Student: The target is a DUF302 domain-containing protein from Gammaproteobacteria. Where does the binder, a nanobody, sit on it?

Target: MKASLKSLSDNIAQANDLFYLNNKSLDTVIGIMDKSLRKQGMQAEAISIDCVPLNKKIVFLLHDAKPDQADIAFGNKAGDINSTRQISLSELTVPVILTFMQEYFT

Starting nanobody: QVQLQESGGGLVQAGGSLRLSCTTSGFTGFDVILSWFRQAPGEEREFVGRISVVFGTIRYADSVKGRFTISRDNAKNTFYLQMNSLKTEDTAVYYCAAYRLFGSDDYWGQGTQVTVSS

The two are predicted to dock like this:
Amino acid sequence: MKASLKSLSDNIAQANDLFYLNNKSLDTVIGIMDKSLRKQGMQAEAISIDCVPLNKKIVFLLHDAKPDQADIAFGNKAGDINSTRQISLSELTVPVILTFMQEYFT
Amino acid sequence: QVQLQESGGGLVQAGGSLRLSCTTSGFTGFDVILSWFRQAPGEEREFVGRISVVFGTIRYADSVKGRFTISRDNAKNTFYLQMNSLKTEDTAVYYCAAYRLFGSDDYWGQGTQVTVSS
Repeated sequence: MKASLKSLSDNIAQANDLFYLNNKSLDTVIGIMDKSLRKQGMQAEAISIDCVPLNKKIVFLLHDAKPDQADIAFGNKAGDINSTRQISLSELTVPVILTFMQEYFT
Repeated sequence: QVQLQESGGGLVQAGGSLRLSCTTSGFTGFDVILSWFRQAPGEEREFVGRISVVFGTIRYADSVKGRFTISRDNAKNTFYLQMNSLKTEDTAVYYCAAYRLFGSDDYWGQGTQVTVSS
């Protein structure tokens, strides 16, 4: 696992734990897509936060060519995209990720 | 049902140009990453280029950068590969492929043959 993917994954896991403490009726599932994108010939990896009860999902994409930033998409399983963002990895702190989850899932 | 259909392949002299088309149907979302791949006989499938519809970015393999251009026509649900300055090593079956980021599933066209003669 690349250092950037590990760092982001750790921050997402911590944000998810904090989110659950205040939102126990909302079940969220973290997914790591470290092989599926590479099998498609993408030089990228992704992490998702799936709020299954609401049919809402956040996907963080890390492309090898842009090692210092993440592309983030907010949408649902059907592929309806609510919004997208680009943000530096240094700014994707636990509080920022938690804010994204609170704003999109609540 | 999701379907991808390539067209525009054929025989062309080295230095010439071709434009491939990929018509996409049955996609209901905008979480799609559209790619061109190619495969010569006895070789592994090779990435050519990609457009990430969800993020609005385009990327190319180094071997085709500056010669090939990807574009999309949203109104026609059509994804293009403009191939210029063609070389004999560009001879291959060209495939379009779609990956749904939020669905984590992929779809492939049947391929179109491009043959570049010297």

Tutor: Across several strands, beside a helix and neighbouring loops. All structures and outcomes here are computed, not measured. Numbering is sequential along each chain and follows no antibody scheme.

Student: Where does Y99D with R100F stand against the start, our first baseline?

Tutor: Behind it in predicted binding. In CDR3, Y99 hydrogen-bonds to target S36 and lies against L37 and Q40, while R100 bonds to the backbone of target K77 and A78. The variant has no reliable pose, so neither mutation can be singled out.

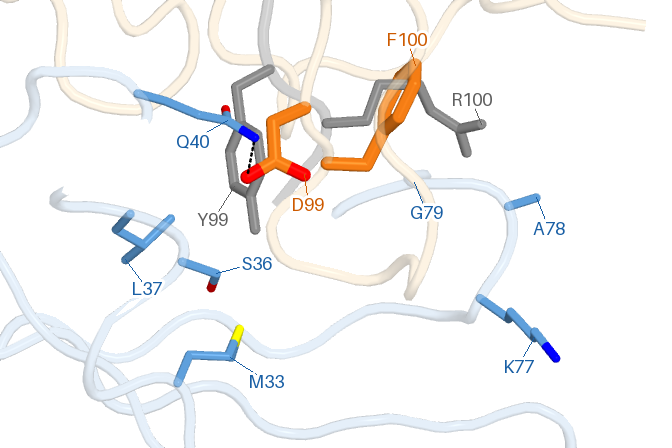
Y99D and R100F near target S36, Q40 and K77, with old side chains gray, new ones orange and target residues blue. In every panel, a dashed line is a polar contact in that particular model; a bond that most other predictions lack is treated as absent in the text.

Student: Will F30D with S104E engage the target more strongly?

Tutor: Yes, in the prediction, and this becomes the baseline. D30 keeps the backbone bond to target G79 and adds contact with I81. Where S104 only grazes target M33, E104 rests against it and forms a salt bridge with K57, although Y99 loses its bond to target S36. Either mutation could be responsible.

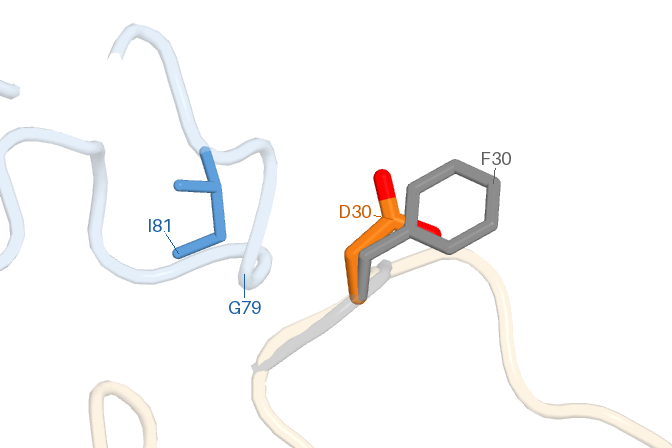
F30D beside target G79 and I81.

Student: Does binding rise after F102L?

Tutor: No, predicted binding stays about flat, so F102 remains. Leucine keeps the backbone bond to target K57 and contact with V59, G75, N76 and I81, perhaps enough to offset losing A73 and F74.

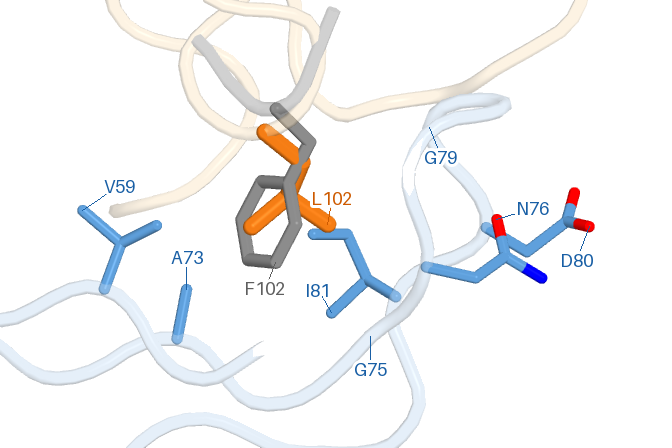
F102L among target V59, A73, G75 and I81.

Student: How does R59A with F102V compare with the baseline?

Tutor: It is predicted far behind, with no dependable pose. Alanine cannot make R59's hydrogen bond to target H63, and valine probably fills F102's space poorly, but their effects are not separated.

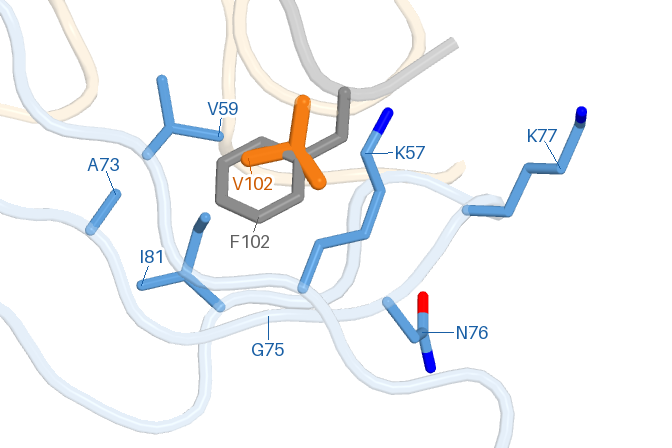
F102V near target K57, V59 and I81.

Student: Will I33M strengthen binding?

Tutor: Yes, it is expected to, and it is carried forward. Both side chains at this CDR1 position touch target M42. Flexible methionine may fit there better, though the contacts do not explain the gain.

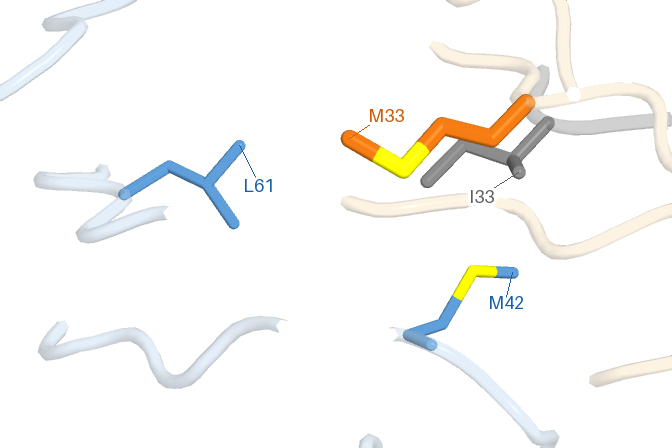
I33M beside target M42 and L61.

Student: Does binding rise with G103T and E104A?

Tutor: Yes, computed binding rises, and both join the baseline. Binder residue 103 still only brushes target K77, and A104 gives up the salt bridge to target K57. Elsewhere, hydrogen bonds form from A98 to target Q40 and from Y99 to target S36, while those from D31 to target G79 and R59 to target H63 disappear. CDR3 may settle better overall.

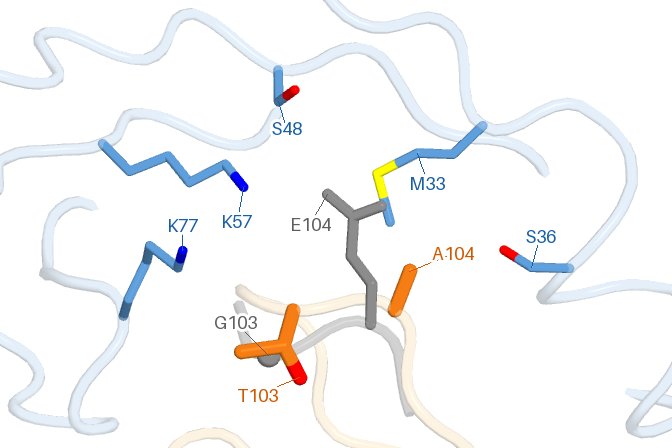
G103T and E104A near target M33, S36, K57 and K77.

Student: Where does D30P with F102Y stand?

Tutor: Far behind in the prediction, with no trustworthy placement. Proline might distort the backbone that bonds to target G79, or tyrosine's hydroxyl might suit the surface around target V59 and I81 poorly.

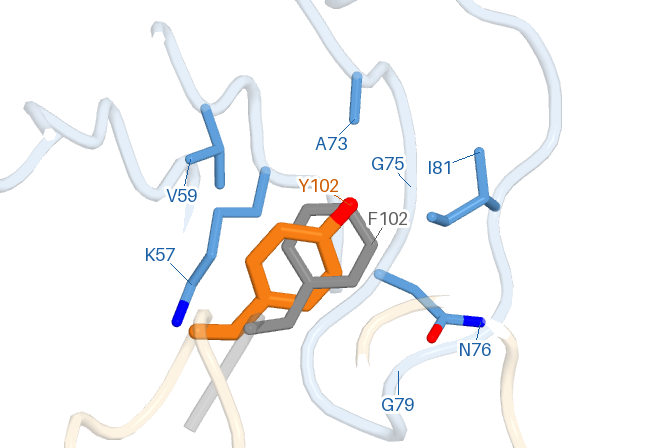
F102Y among target K57, V59 and I81.

Student: Will R100M give a stronger hold?

Tutor: No, a weaker one is predicted. Arginine donates a hydrogen bond to the backbone of target K77. Methionine's side chain cannot, and finds no lasting contact, which probably outweighs bonds regained elsewhere.

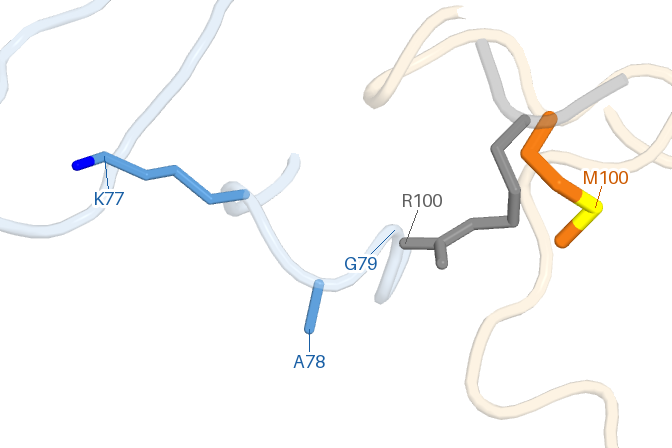
R100M beside target K77, A78 and G79.

Student: Does binding go up after L101V?

Tutor: No, it falls steeply in the model. Both residues touch target V59, but the bonds from A98 to target Q40 and Y99 to target S36 vanish, though D106 gains one to Q40. Shorter, beta-branched valine may shift CDR3.

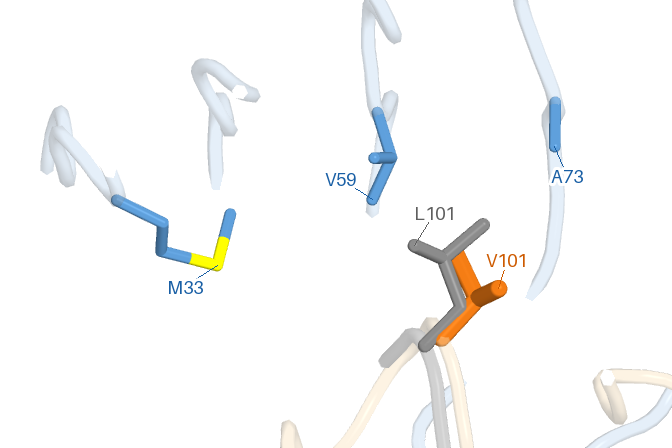
L101V near target M33, V59 and A73.

Student: How does A97G with R100Y rank?

Tutor: Far behind the baseline in predicted binding. G97 loses a faint contact with target Q40, and Y100 loses the bond to target K77 without finding a stable partner. Glycine may also loosen the base of CDR3.

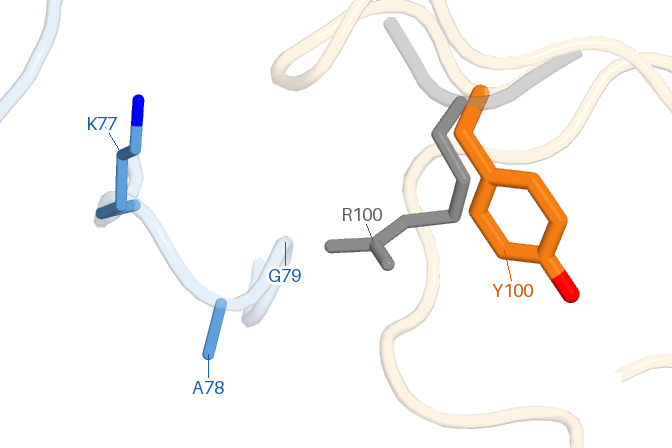
R100Y beside target K77, A78 and G79.

Student: Will G29R with F102R engage more strongly?

Tutor: No, much less strongly by prediction, and the pose is uncertain. G29 only skims target A78 and G79, whereas F102 is closely surrounded. Arginine at 102 would bring positive charge near target K57, a plausible but unisolated cause.

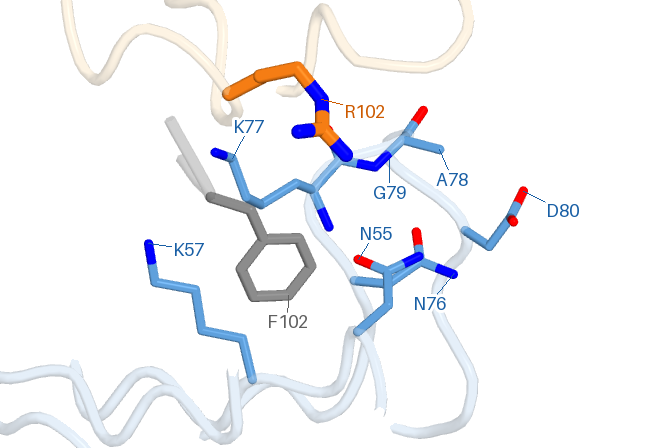
F102R laid onto the earlier design's pose, near target K57, N76 and K77.

Student: Does binding increase with F55M?

Tutor: No, computed binding drops sharply. In CDR2, F55 lies across target L61, D71, I72, A73 and T84. Methionine retains only D71 and T84, suggesting that a hydrophobic chain cannot replace the broad ring.

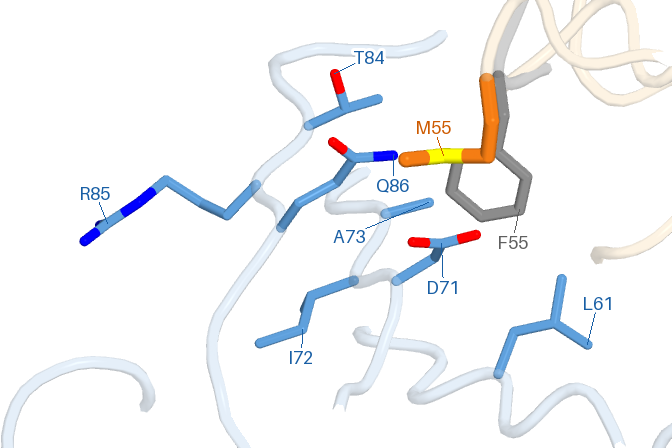
F55M near target L61, D71, A73 and T84.

Student: Where does F55Y with D106E land?

Tutor: Far behind, the prediction says, and without a settled pose. Tyrosine adds a hydroxyl near the nonpolar target L61 and A73, while glutamate lengthens a side chain resting on target Q40. Either could interfere.

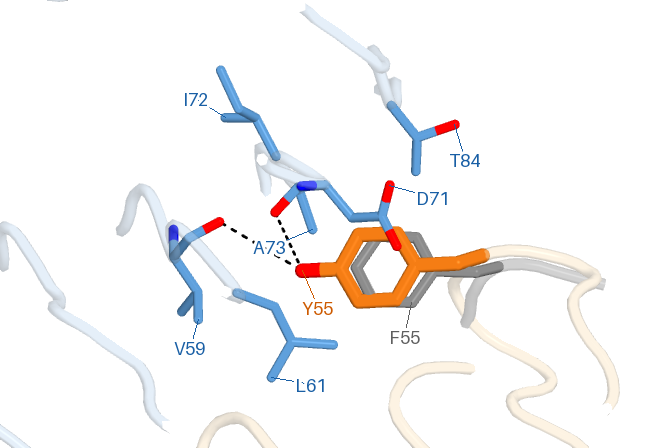
F55Y near target V59, L61 and A73.

Student: Will F55N bind more tightly?

Tutor: No, it is modelled as much weaker. Small, polar asparagine hardly reaches target D71 and Q86, and the ring's packing is gone. New CDR1 contacts with target G79 and I81 apparently cannot compensate.

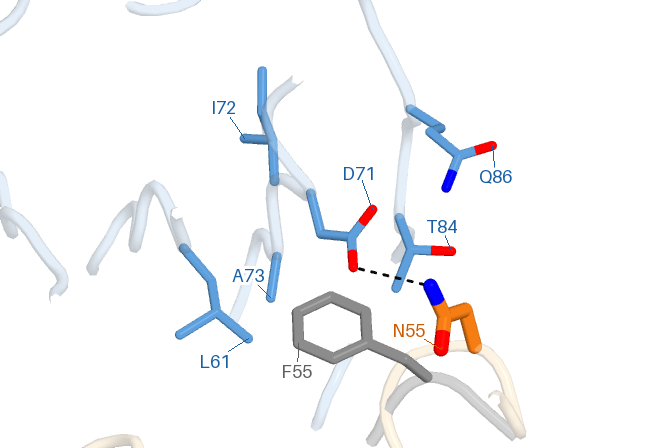
F55N near target L61, D71 and Q86.

Student: Does binding rise after F55S?

Tutor: No, predicted binding falls a long way, and no convincing pose emerges. Serine is probably too small and polar to cover target L61 and A73.

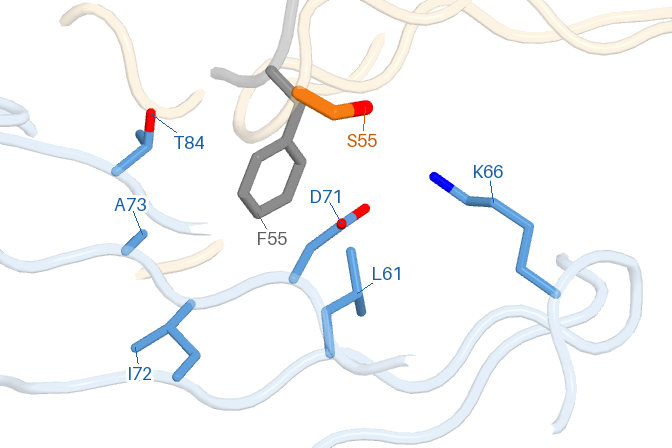
F55S near target L61, I72 and A73.

Student: Where does Y99L stand relative to the baseline?

Tutor: Behind it, as computed. Leucine still touches target L37, Q40 and M42 but loses both the contact and the hydrogen bond with S36. That suggests tyrosine's reach and hydroxyl are useful against this helix.

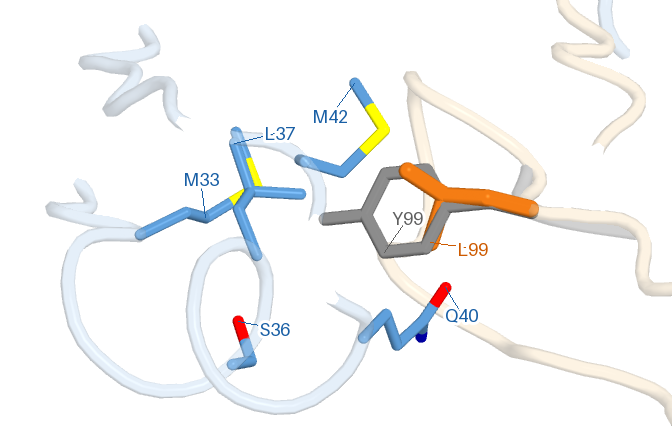
Y99L beside target S36, L37, Q40 and M42.

Student: Will Y99G with F102L hold the target more strongly?

Tutor: No, far weaker binding is expected, with no reliable placement. Glycine removes the whole side chain facing target S36 and L37, while leucine replaces the ring beside target V59, so CDR3 may lose support on both sides.

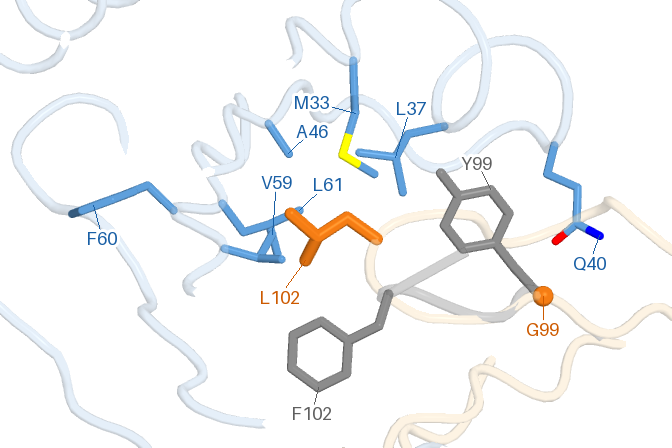
Y99G and F102L laid onto the earlier design's pose, near target L37, Q40 and V59.

Student: Does binding rise with F102L alone on this baseline?

Tutor: No, this time predicted binding falls. Leucine keeps the backbone bond to target K57 but loses packing against K57, A73 and N76, and R100 loses its bond to target K77. A mutation tolerated earlier can evidently cost something once other residues change.

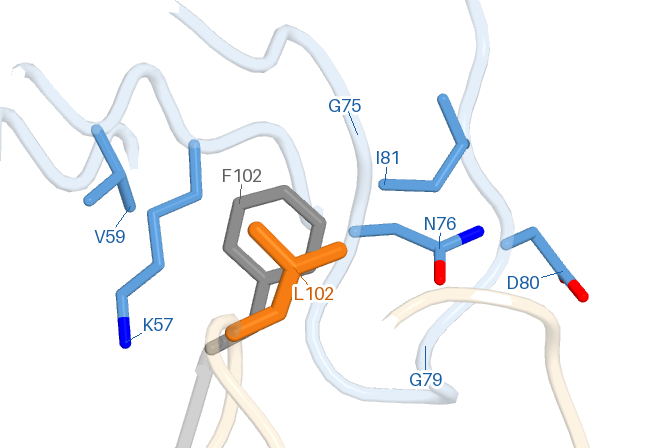
F102L among target K57, V59, G75 and I81.

Student: How does F102Q compare?

Tutor: It is predicted far behind and cannot be placed with confidence. Polar glutamine presumably cannot replace the ring against target V59, A73 and I81.

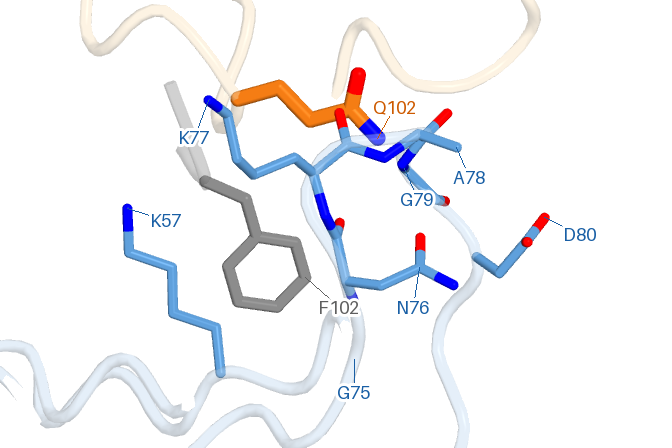
F102Q laid onto the earlier design's pose, near target K57, G75 and N76.

Student: Which design is best overall?

Tutor: The one carrying F30D, I33M, G103T and S104A relative to the start. Its predicted binding is far better than the start's, with moderate confidence in the interface.

Its sequence: QVQLQESGGGLVQAGGSLRLSCTTSGFTGDDVMLSWFRQAPGEEREFVGRISVVFGTIRYADSVKGRFTISRDNAKNTFYLQMNSLKTEDTAVYYCAAYRLFTADDYWGQGTQVTVSS

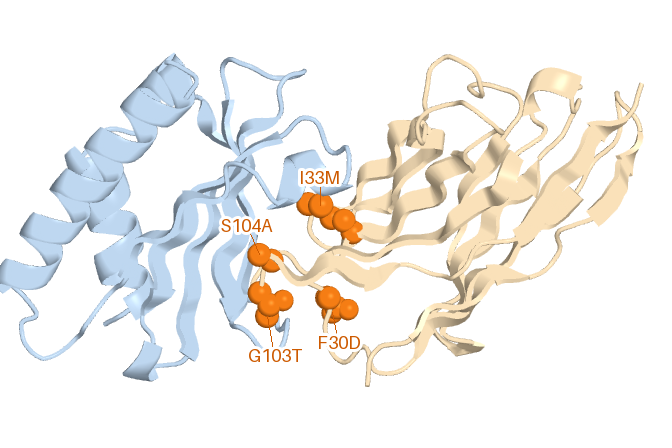
The whole final complex, target pale blue and binder pale orange, with side chains that differ from the start as orange spheres.

Student: What does this target want from a binder?

Tutor: The predictions favor phenylalanines on its strands: F55 over target L61 and A73, and F102 against target V59 and I81, with leucine beside it at 101. Around these they favor hydrogen-bond donors, Y99 for target S36 and R100 for the backbone of target K77, plus methionine at binder position 33 against target M42. D30, T103 and A104 are supported only as parts of paired mutations, and a salt bridge to target K57 appears dispensable.

They disfavor smaller or polar replacements for either phenylalanine, with leucine at 102 breaking even at best. They also argue against valine at 101 and against removing the hydrogen-bonding groups at 99 and 100.